Tuning an antibody Fv against a cold shock protein

The target is a CspA-family cold shock protein from Actinomycetota: MPSGRVKWFSLEKGFGFISNDEGEDVYLAAAALPEGVATVKPGTKLEFSIADGRRGPQALSVSIVEAPPTMSTGSRGKNDDLAAMIEDTIKILDRYSNSLRSGRATSADAERLAKVLRGIASQVDGN

The starting Fv, numbered sequentially along each chain: VH: QVQLQESGPGLVKPSETLSLTCTVSGFSISENDLHWVRQAPGKGLEWLGVIDKGGDTSYNTPFTSRLTISVDTSKNQFSLKLSSVTAADTAVYYCARSDDDDNYHWGQGTLVTVSS VL: EIVLTQSPDFQSVTPKEKVTITCRASQSVLQFLHWYQQKPDQSPKLLIKHATELESGIPSRFSGSGSGTDFTLTINSLEAEDAATYYCQQSMFGEITFGQGTKLEIK

In silico complex, binder last:
């Protein structure tokens, strides 16, 4: 069966195109997607039959073989979240340092900060 | 079973000291943070202060000159003293405990009215 | 001091509708934001801790989201018994603070 990767797909327009290694891009209608699938992301690997359509080759009997590479989306999202948490923690550390210097730091403050720092360490380690 | 119960006078005269006791059971008083919170009639919750498991106190800024929180481990009690009260100190007073995992348990609350 | 600002202050809602209450912190509290329900003449009841953790015995129509400075409590299908005042509370540092409360009434 021919295979290719989603070049783009528009939920609003109801169609997209598949990059075909062996020829022209293949038209992908929303109706050709598997049952329960409304859209597909760029980079998703599909297997399909090809038929002649008004707009050139058109995909039929589409199945999803491989999800898109998650590294670009998933890694970026997780890195952004971790960076935001680190930035917030730097401000919290600065506040705690000031409390130490002024003699106002409490045991409860120390315990909460230690819990935060352990949480960051776990995320950096990938636990 | 964790339980906290406030006790003390329901009526306090202006300029006097409001004194409340919280009797606890079902947890080690020395391993928990112990809070006082109040709520004036029809108003929101106002945190008054805490005595933490290390014995350190932290008071809400407006109360630093009037508030004392203390613990009596032998009686499983902790207490609130608020000096120089006015009508503005009329509220329901809650005691509460928190642990390291942010589990909070509250007493039933006791109404204290400041009036001549 | 960390100020928590809730929105709205008051909301009148038809049963079965979705309700959203927001809490904004003046500085980051990370995930250390908790939601309470208080009915008249009762002590506050914890609904959600750490922004998203539903407490045991709380109906699944309640959910929480957010971290840092912006938090949301959601009631997906309002029941009559959900009429109450809702408070957010932070436990990150120093003085513990509460939002000013959101009173929720049934139309």
């Amino acid at each position: 069966m021919p295979s290719g990767r989603v070049k783009w797909f528009s939920l609003e327009k109801g169609f997209g195109f598949i990059s075909n290694d062996e020829g022209e891009d293949v038209y992908l209608a929303a109706a050709a997607l598997p049952e329960g699938v409304a859209t597909v992301k760029p980079g998703t690997k599909l297997e399909f039959s090809i038929a002649d359509g008004r707009r050139g080759p058109q995909a039929l009997s589409v199945s999803i073989v491989e999800a898109p590479p998650t590294m670009s989306t998933g890694s970026r999202g997780k890195n952004d979240d971790l960076a935001a948490m680190i930035e917030d923690t730097i401000k919290i550390l600065d506040r705690y340092s000031n409390s130490l210097r002024s003699g106002r730091a409490t045991s409860a403050d120390a315990e909460r900060l230690a819990k935060v720092l352990r949480g960051i360490a776990s995320q950096v380690d990938g636990n | 079973q964790v339980q906290l119960q406030e006790s003390g006078p329901g009526l306090v005269k202006p300029s006097e000291t409001l004194s409340l006791t919280c009797t606890v059971s079902g947890f080690s008083i020395s391993e928990n943070d112990l809070h006082w919170v109040r709520q004036a009639p029809g108003k929101g919750l106002e945190w008054l202060g805490v005595i933490d498991k290390g014995g350190d106190t932290s008071y809400n800024t407006p109360f630093t000159s009037r508030l004392t929180i203390s613990v009596d481990t032998s009686k499983n009690q902790f207490s609130l003293k608020l000096s120089s009260v006015t009508a503005a100190d009329t509220a329901v007073y809650y005691c509460a405990r928190s642990d390291d995992d942010d589990n909070y348990h509250w007493g039933q609350g006791t109404l204290v009215t400041v009036s001549s | 001091e960390i100020v928590l600002t809730q929105s709205p202050d008051f909301q009148s809602v038809t049963p079965k509708e979705k309700v959203t209450i927001t809490c904004r912190a003046s500085q980051s509290v990370l995930q250390f934001l908790h939601w309470y329900q208080q009915k008249p003449d009762q002590s506050p009841k914890l609904l959600i801790k750490h922004a998203t953790e539903l407490e045991s015995g709380i109906p699944s129509r309640f959910s929480g989201s957010g971290s840092g400075t912006d938090f949301t409590l959601t009631i997906n299908s309002l029941e009559a018994e959900d009429a109450a005042t809702y408070y957010c509370q932070q436990s990150m540092f120093g003085e513990i603070t509460f939002g000013q409360g959101t009173k929720l009434e049934i139309k």

Every structure and outcome here comes from a computer prediction, and none has been measured at the bench.

What happens when VH Gly54→Arg in CDR-H2 is paired with VL Phe93→Ile in CDR-L3? Predicted binding stays about level, so the starting design remains the incumbent, the best design so far and the base for the next mutant. VH Arg54 rests against target Ser107, which the glycine only grazes, while VL Ile93 trades target Arg95 for Leu113. The pose shifts, and VH Asp52 gives up target Ala108 but gains a hydrogen bond to Ser107.

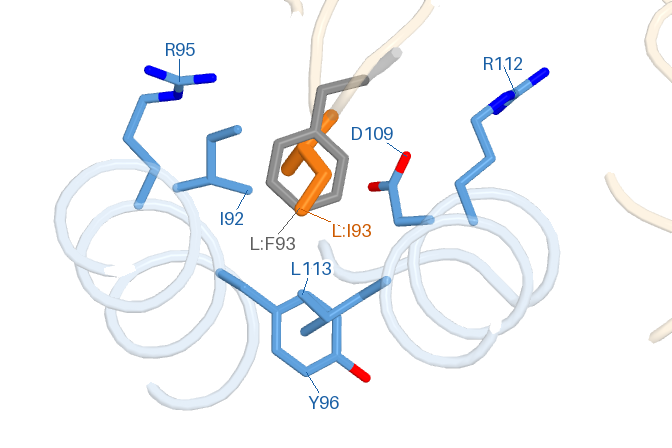
VL Phe93→Ile, with the old side chain in gray, the new one in orange and target residues, including Ile92, Arg95, Tyr96 and Leu113, in blue. Dashes in these pictures mark polar contacts in a single prediction; the description keeps to bonds found in a majority of the models.

Does adding a hydroxyl in CDR-L1, through VL Phe32→Tyr, matter? The swap is predicted to boost binding, and this mutant becomes the incumbent. The ring keeps its contact with target Val116 and now also lies against Arg112. Tyrosine plausibly suits a spot where a nonpolar side chain and a charged one sit a helical turn apart.

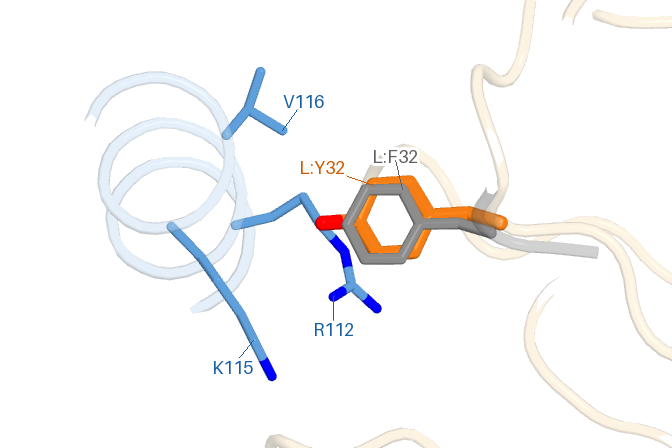
VL Phe32→Tyr beside target Arg112, Lys115 and Val116.

How does VL Met92→Leu fare in CDR-L3? The modelled interface improves, and the swap is kept. Methionine leans on target Ile92 and Arg112, whereas leucine stays against Ile92 and meets Arg112 through a backbone hydrogen bond. Elsewhere, VH Asp100 gains contact with target Glu111 and VL Leu30 loses target Asp88. The less flexible leucine may fit this hydrophobic patch more neatly.

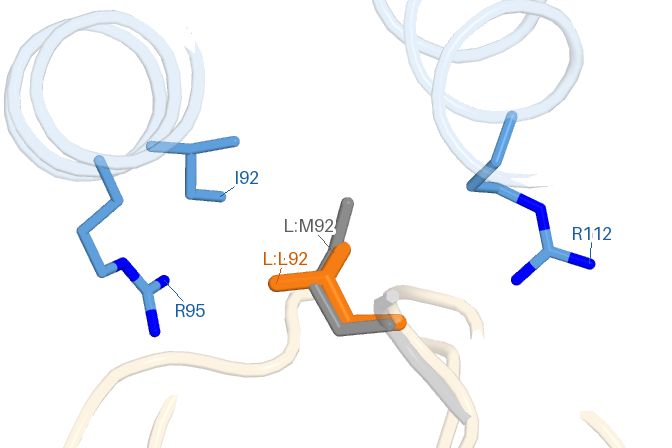
VL Met92→Leu near target Ile92, Arg95 and Arg112, with the old binder overlaid on the new pose.

What about removing two acids, with VH Asp56→Arg in CDR-H2 and VH Asp101→Ser in CDR-H3? This mutant is predicted to bind far worse. In the incumbent, VH Asp56 touches target Thr106 and hydrogen bonds to both the backbone and side chain of Ser107, while VH Asp101 forms a salt bridge with target Lys115. The mutant cannot be placed reliably on the target, and either swap could contribute.

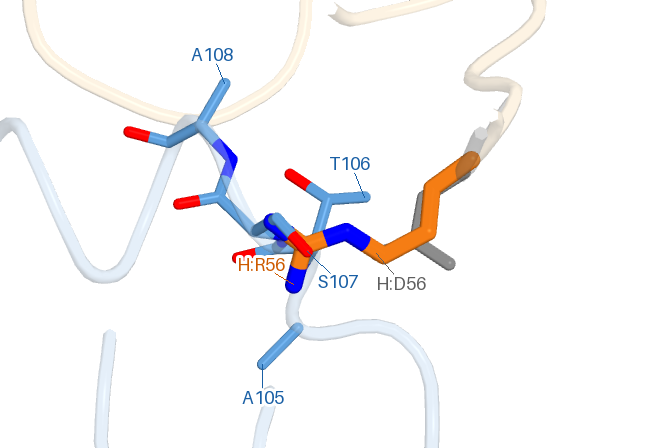
VH Asp56→Arg superimposed on the earlier pose, near target Thr106, Ser107 and Ala108.

And VH Asp56→Asn on its own? It is strongly disfavored by the calculation, which again yields no trustworthy pose. Asparagine is nearly the same shape as aspartate but neutral, so the hydrogen bonds to target Ser107 probably depend on a charged carboxylate with two accepting oxygens.

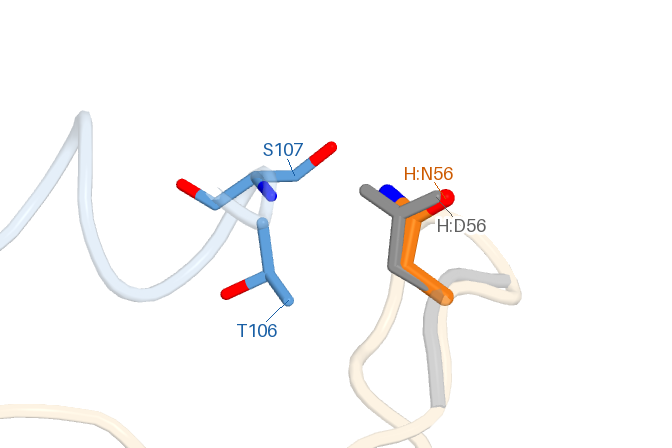
VH Asp56→Asn superimposed on the earlier pose, beside target Thr106 and Ser107.

What comes of combining VH Thr57→Gln in CDR-H2 with VL Glu53→Arg in CDR-L2? The modelled interface deteriorates sharply. VH residue 57 only brushes target Thr106 before and after, and VL residue 53 has no lasting target contact in either form. The pose moves, but the contacts do not explain the loss.

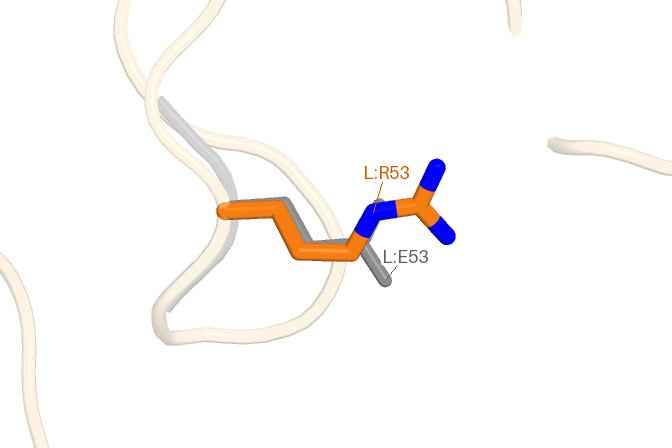
VL Glu53→Arg, with the old binder overlaid on the new pose and no target residue near enough to draw.

How does a positive charge in CDR-L1, VL Tyr32→Arg, play out? It is predicted to diminish binding greatly. The ring that covers target Arg112 and Val116 is gone, and no dependable pose emerges. Lost packing and repulsion from target Arg112 and nearby Lys115 are likely reasons.

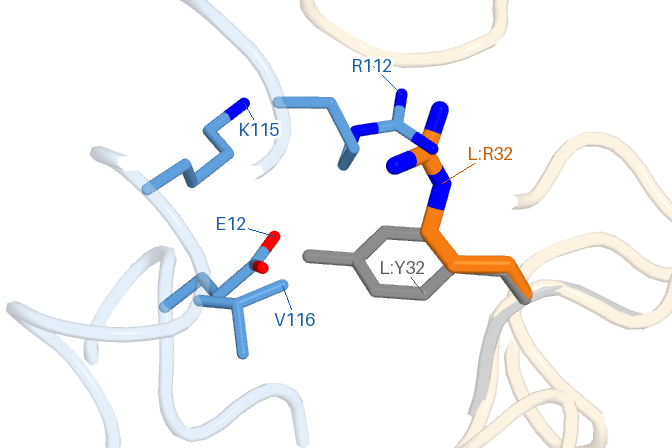
VL Tyr32→Arg superimposed on the earlier pose, with target Glu12, Arg112, Lys115 and Val116.

What does VL Gln31→Gly do, one position earlier? Predicted binding falls steeply. Neither residue touches the target consistently, yet the VH Asp101 salt bridge to target Lys115 disappears, along with VH Asp100 packing against target Glu111 and a VL Ser28 backbone hydrogen bond to target Arg95. VL Ile2 picks up a contact with that arginine. Glycine may loosen CDR-L1 and so alter how the whole Fv sits.

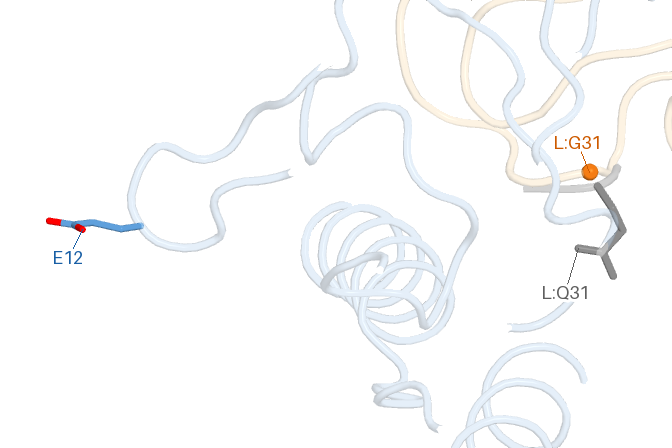
VL Gln31→Gly, shown with target Glu12.

How do VH Asp33→His in CDR-H1 and VL Gly94→Ser in CDR-L3 work together? The pair is favored by the calculation, and both swaps join the incumbent. VH His33 settles against target Ala108, which the aspartate scarcely reaches. VL Ser94 keeps the backbone hydrogen bond to target Asp109 and adds side-chain bonds to Thr106 and Asp109. Both seem to fill out the interface where a target helix begins, so neither can take sole credit.

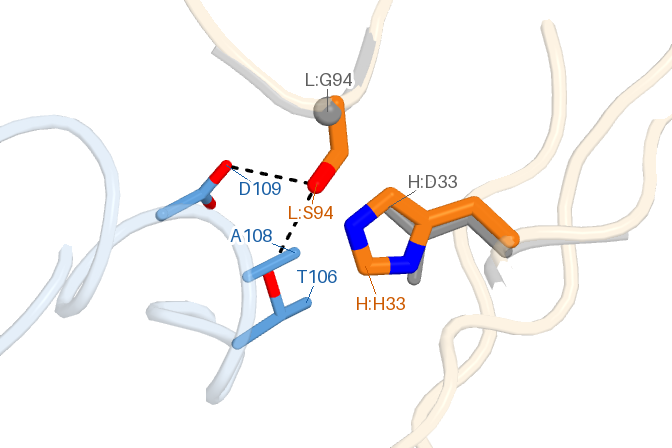
VL Gly94→Ser and VH Asp33→His around target Thr106, Ala108 and Asp109.

What if a flexible chain replaces a ring, as in VL Phe93→Met? The calculation sees little difference, and the incumbent stays. Methionine holds on to target Tyr96, Asp109 and Arg112 but loses Ile92. VL Ser94 also loses its bond to target Thr106, while VH Asp100 gains salt bridges to target Arg112 and Lys115, which may compensate.

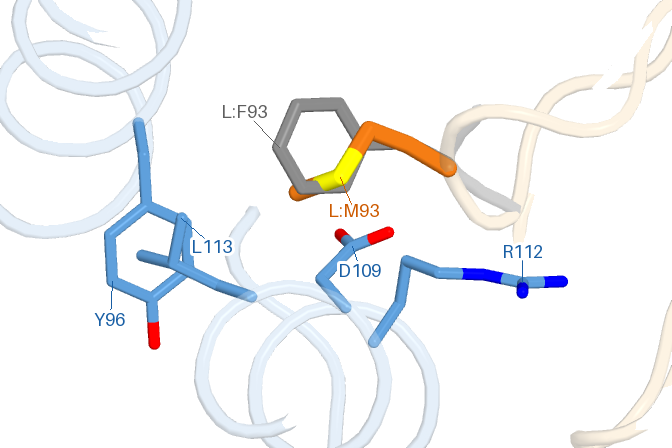
VL Phe93→Met among target Tyr96, Asp109, Arg112 and Leu113, with the old binder overlaid on the new pose.

Does the larger side chain of VL Ser94→His change things? The mutant is predicted to bind about as well, so serine remains. Histidine likewise hydrogen bonds to target Thr106 and Asp109 and also presses against both, while VH Asp100 gains salt bridges to target Arg112 and Lys115. The site apparently accepts either polar side chain without rewarding bulk.

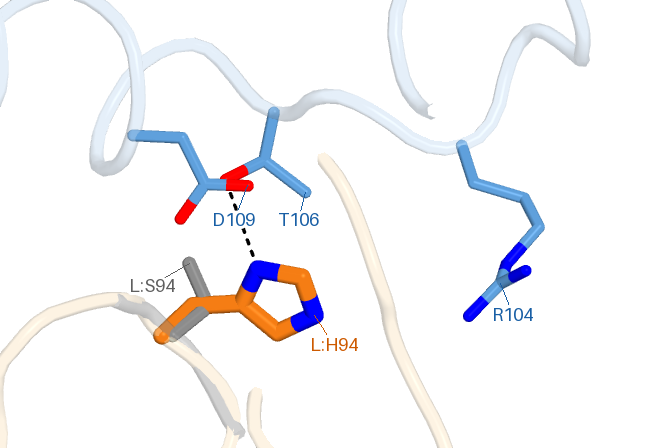
VL Ser94→His near target Arg104, Thr106 and Asp109, with the old binder overlaid on the new pose.

How is a negative charge in CDR-L1, VL Tyr32→Asp, received? The calculation disfavors it heavily. Aspartate forms a salt bridge with target Arg112, but the ring's packing against Arg112 and Val116 is lost. VL Phe93 and the VH Asp100 backbone also let go of that arginine. With both charges faring poorly, VL position 32 seems to need an aromatic surface more than an ion pair.

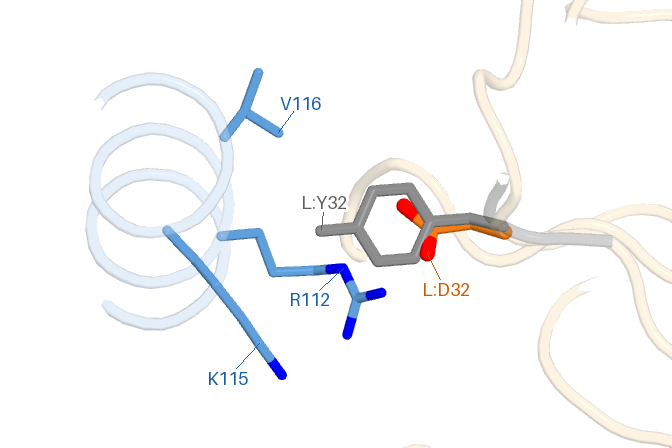
VL Tyr32→Asp beside target Arg112, Lys115 and Val116.

What if VL Phe93→Met comes with VH Leu34→Asn in CDR-H1? Predicted binding is essentially unchanged, and neither swap is kept. VH residue 34 makes no stable target contact either way. VL Met93 retains target Tyr96 and Asp109 while releasing Ile92 and Arg112, and VL Ser94 loses target Thr106. The contacts do not show why these losses cost so little.

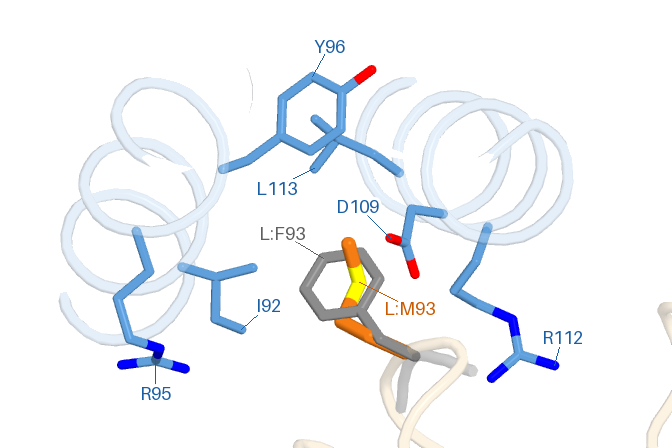
VL Phe93→Met, with target residues including Ile92, Tyr96, Asp109 and Arg112.

What does a hydroxyl do on that same ring, in VL Phe93→Tyr? The computed result is roughly a tie, leaving phenylalanine in place. Tyrosine lies against target Ile92 and Arg95, leaving Tyr96, Asp109 and Arg112, and VL Gln27 loses its hold on target Arg95. VL position 93 appears to accommodate several bulky, largely hydrophobic side chains in different ways.

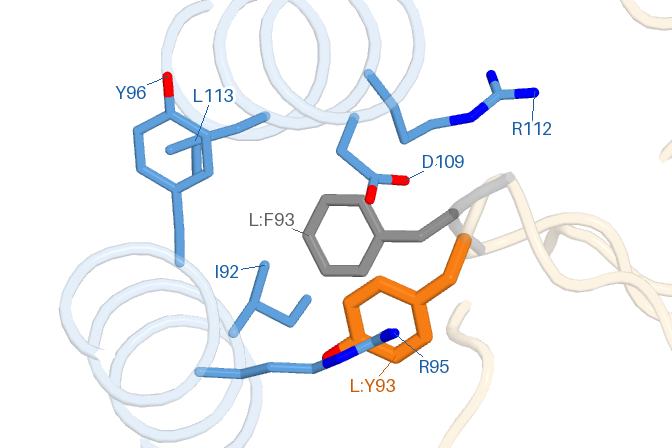
VL Phe93→Tyr, with target residues including Ile92, Arg95, Tyr96 and Asp109.

Next door, what is the effect of VL Leu92→Phe? The mutant is predicted to bind worse. Phenylalanine keeps target Ile92 and the backbone bond to Arg112, and even adds packing against Arg112 and Val116, so the contacts alone do not explain the drop. Since leucine also outranks methionine, shape may matter more here than reach.

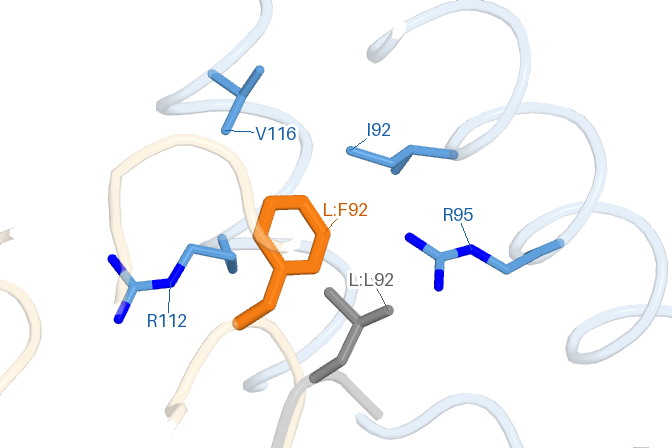
VL Leu92→Phe among target Ile92, Arg95, Arg112 and Val116.

What follows from trimming CDR-L1 with VL Ser28→Ala? Predicted binding hardly moves, and the incumbent stands. Alanine loses the hydrogen bond to target Asp88 but still touches it, and its backbone bonds to target Arg95. The serine hydroxyl looks dispensable.

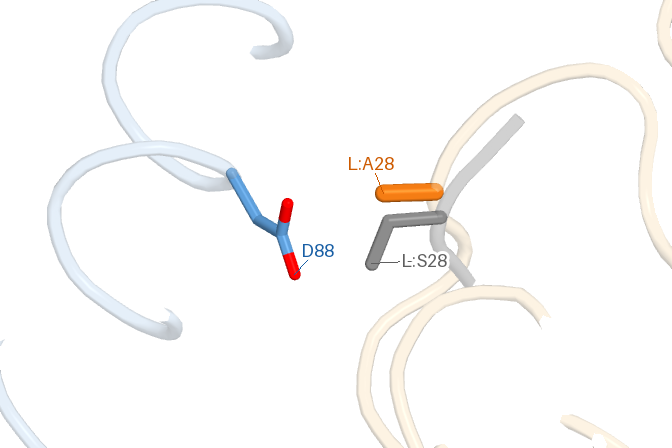
VL Ser28→Ala beside target Asp88.

How does VH Asp102→Gln fare in CDR-H3? The modelled interface deteriorates. Aspartate forms a salt bridge with target Arg112, whereas neutral glutamine makes only glancing contact, and the VH Asp100 backbone loses its bond to the same arginine. The negative charge probably helps hold this loop against the helix.

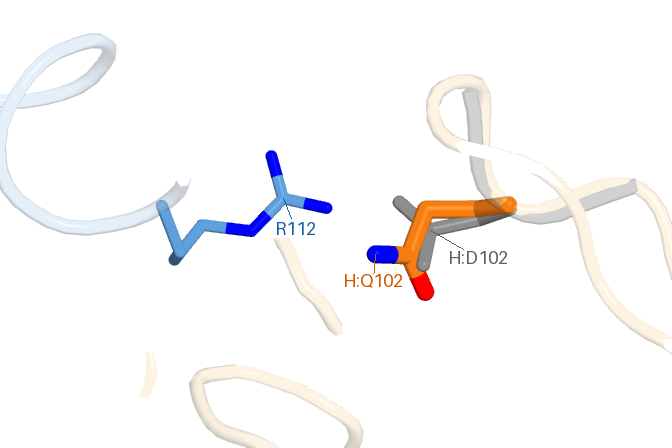
VH Asp102→Gln beside target Arg112, with the old binder overlaid on the new pose.

The best design overall carries VH Asp33→His with VL Phe32→Tyr, Met92→Leu and Gly94→Ser, and is predicted to bind far better than the start.

Its sequence: VH: QVQLQESGPGLVKPSETLSLTCTVSGFSISENHLHWVRQAPGKGLEWLGVIDKGGDTSYNTPFTSRLTISVDTSKNQFSLKLSSVTAADTAVYYCARSDDDDNYHWGQGTLVTVSS VL: EIVLTQSPDFQSVTPKEKVTITCRASQSVLQYLHWYQQKPDQSPKLLIKHATELESGIPSRFSGSGSGTDFTLTINSLEAEDAATYYCQQSLFSEITFGQGTKLEIK

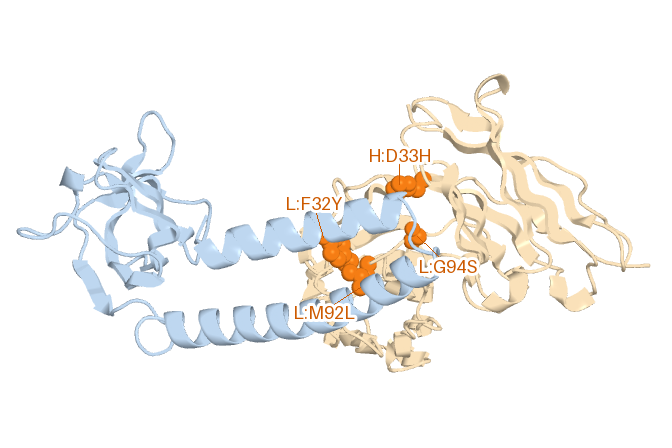
The final complex, with the target in pale blue, the binder in pale orange and side chains that differ from the start as orange spheres.

On this mostly helical site, the predictions favor hydrophobic packing from VL and well-placed acids from VH. Around target Ile92, Arg112 and Val116, that means tyrosine at VL 32 and leucine at VL 92, alongside VL Leu30. VL 93 is more forgiving, with methionine or tyrosine matching phenylalanine, and VL 28 takes serine or alanine.

Among the acids, the clearest preferences are VH Asp56 at target Ser107 and VH Asp102 at target Arg112. The modelled salt bridges from VH Asp101 to target Lys115 and from VH Lys53 to target Glu111 may help too, though neither is tested alone. Near target Thr106 to Asp109, the calculation favors histidine at VH 33 together with a hydrogen-bonding serine or histidine at VL 94.

The predictions argue against a charge at VL 32, phenylalanine at VL 92, glycine at VL 31, neutralizing VH Asp56 or Asp102, and pairing VH Gln57 with VL Arg53. They also suggest that extra contacts need not help, and that a residue can matter without steadily touching the target.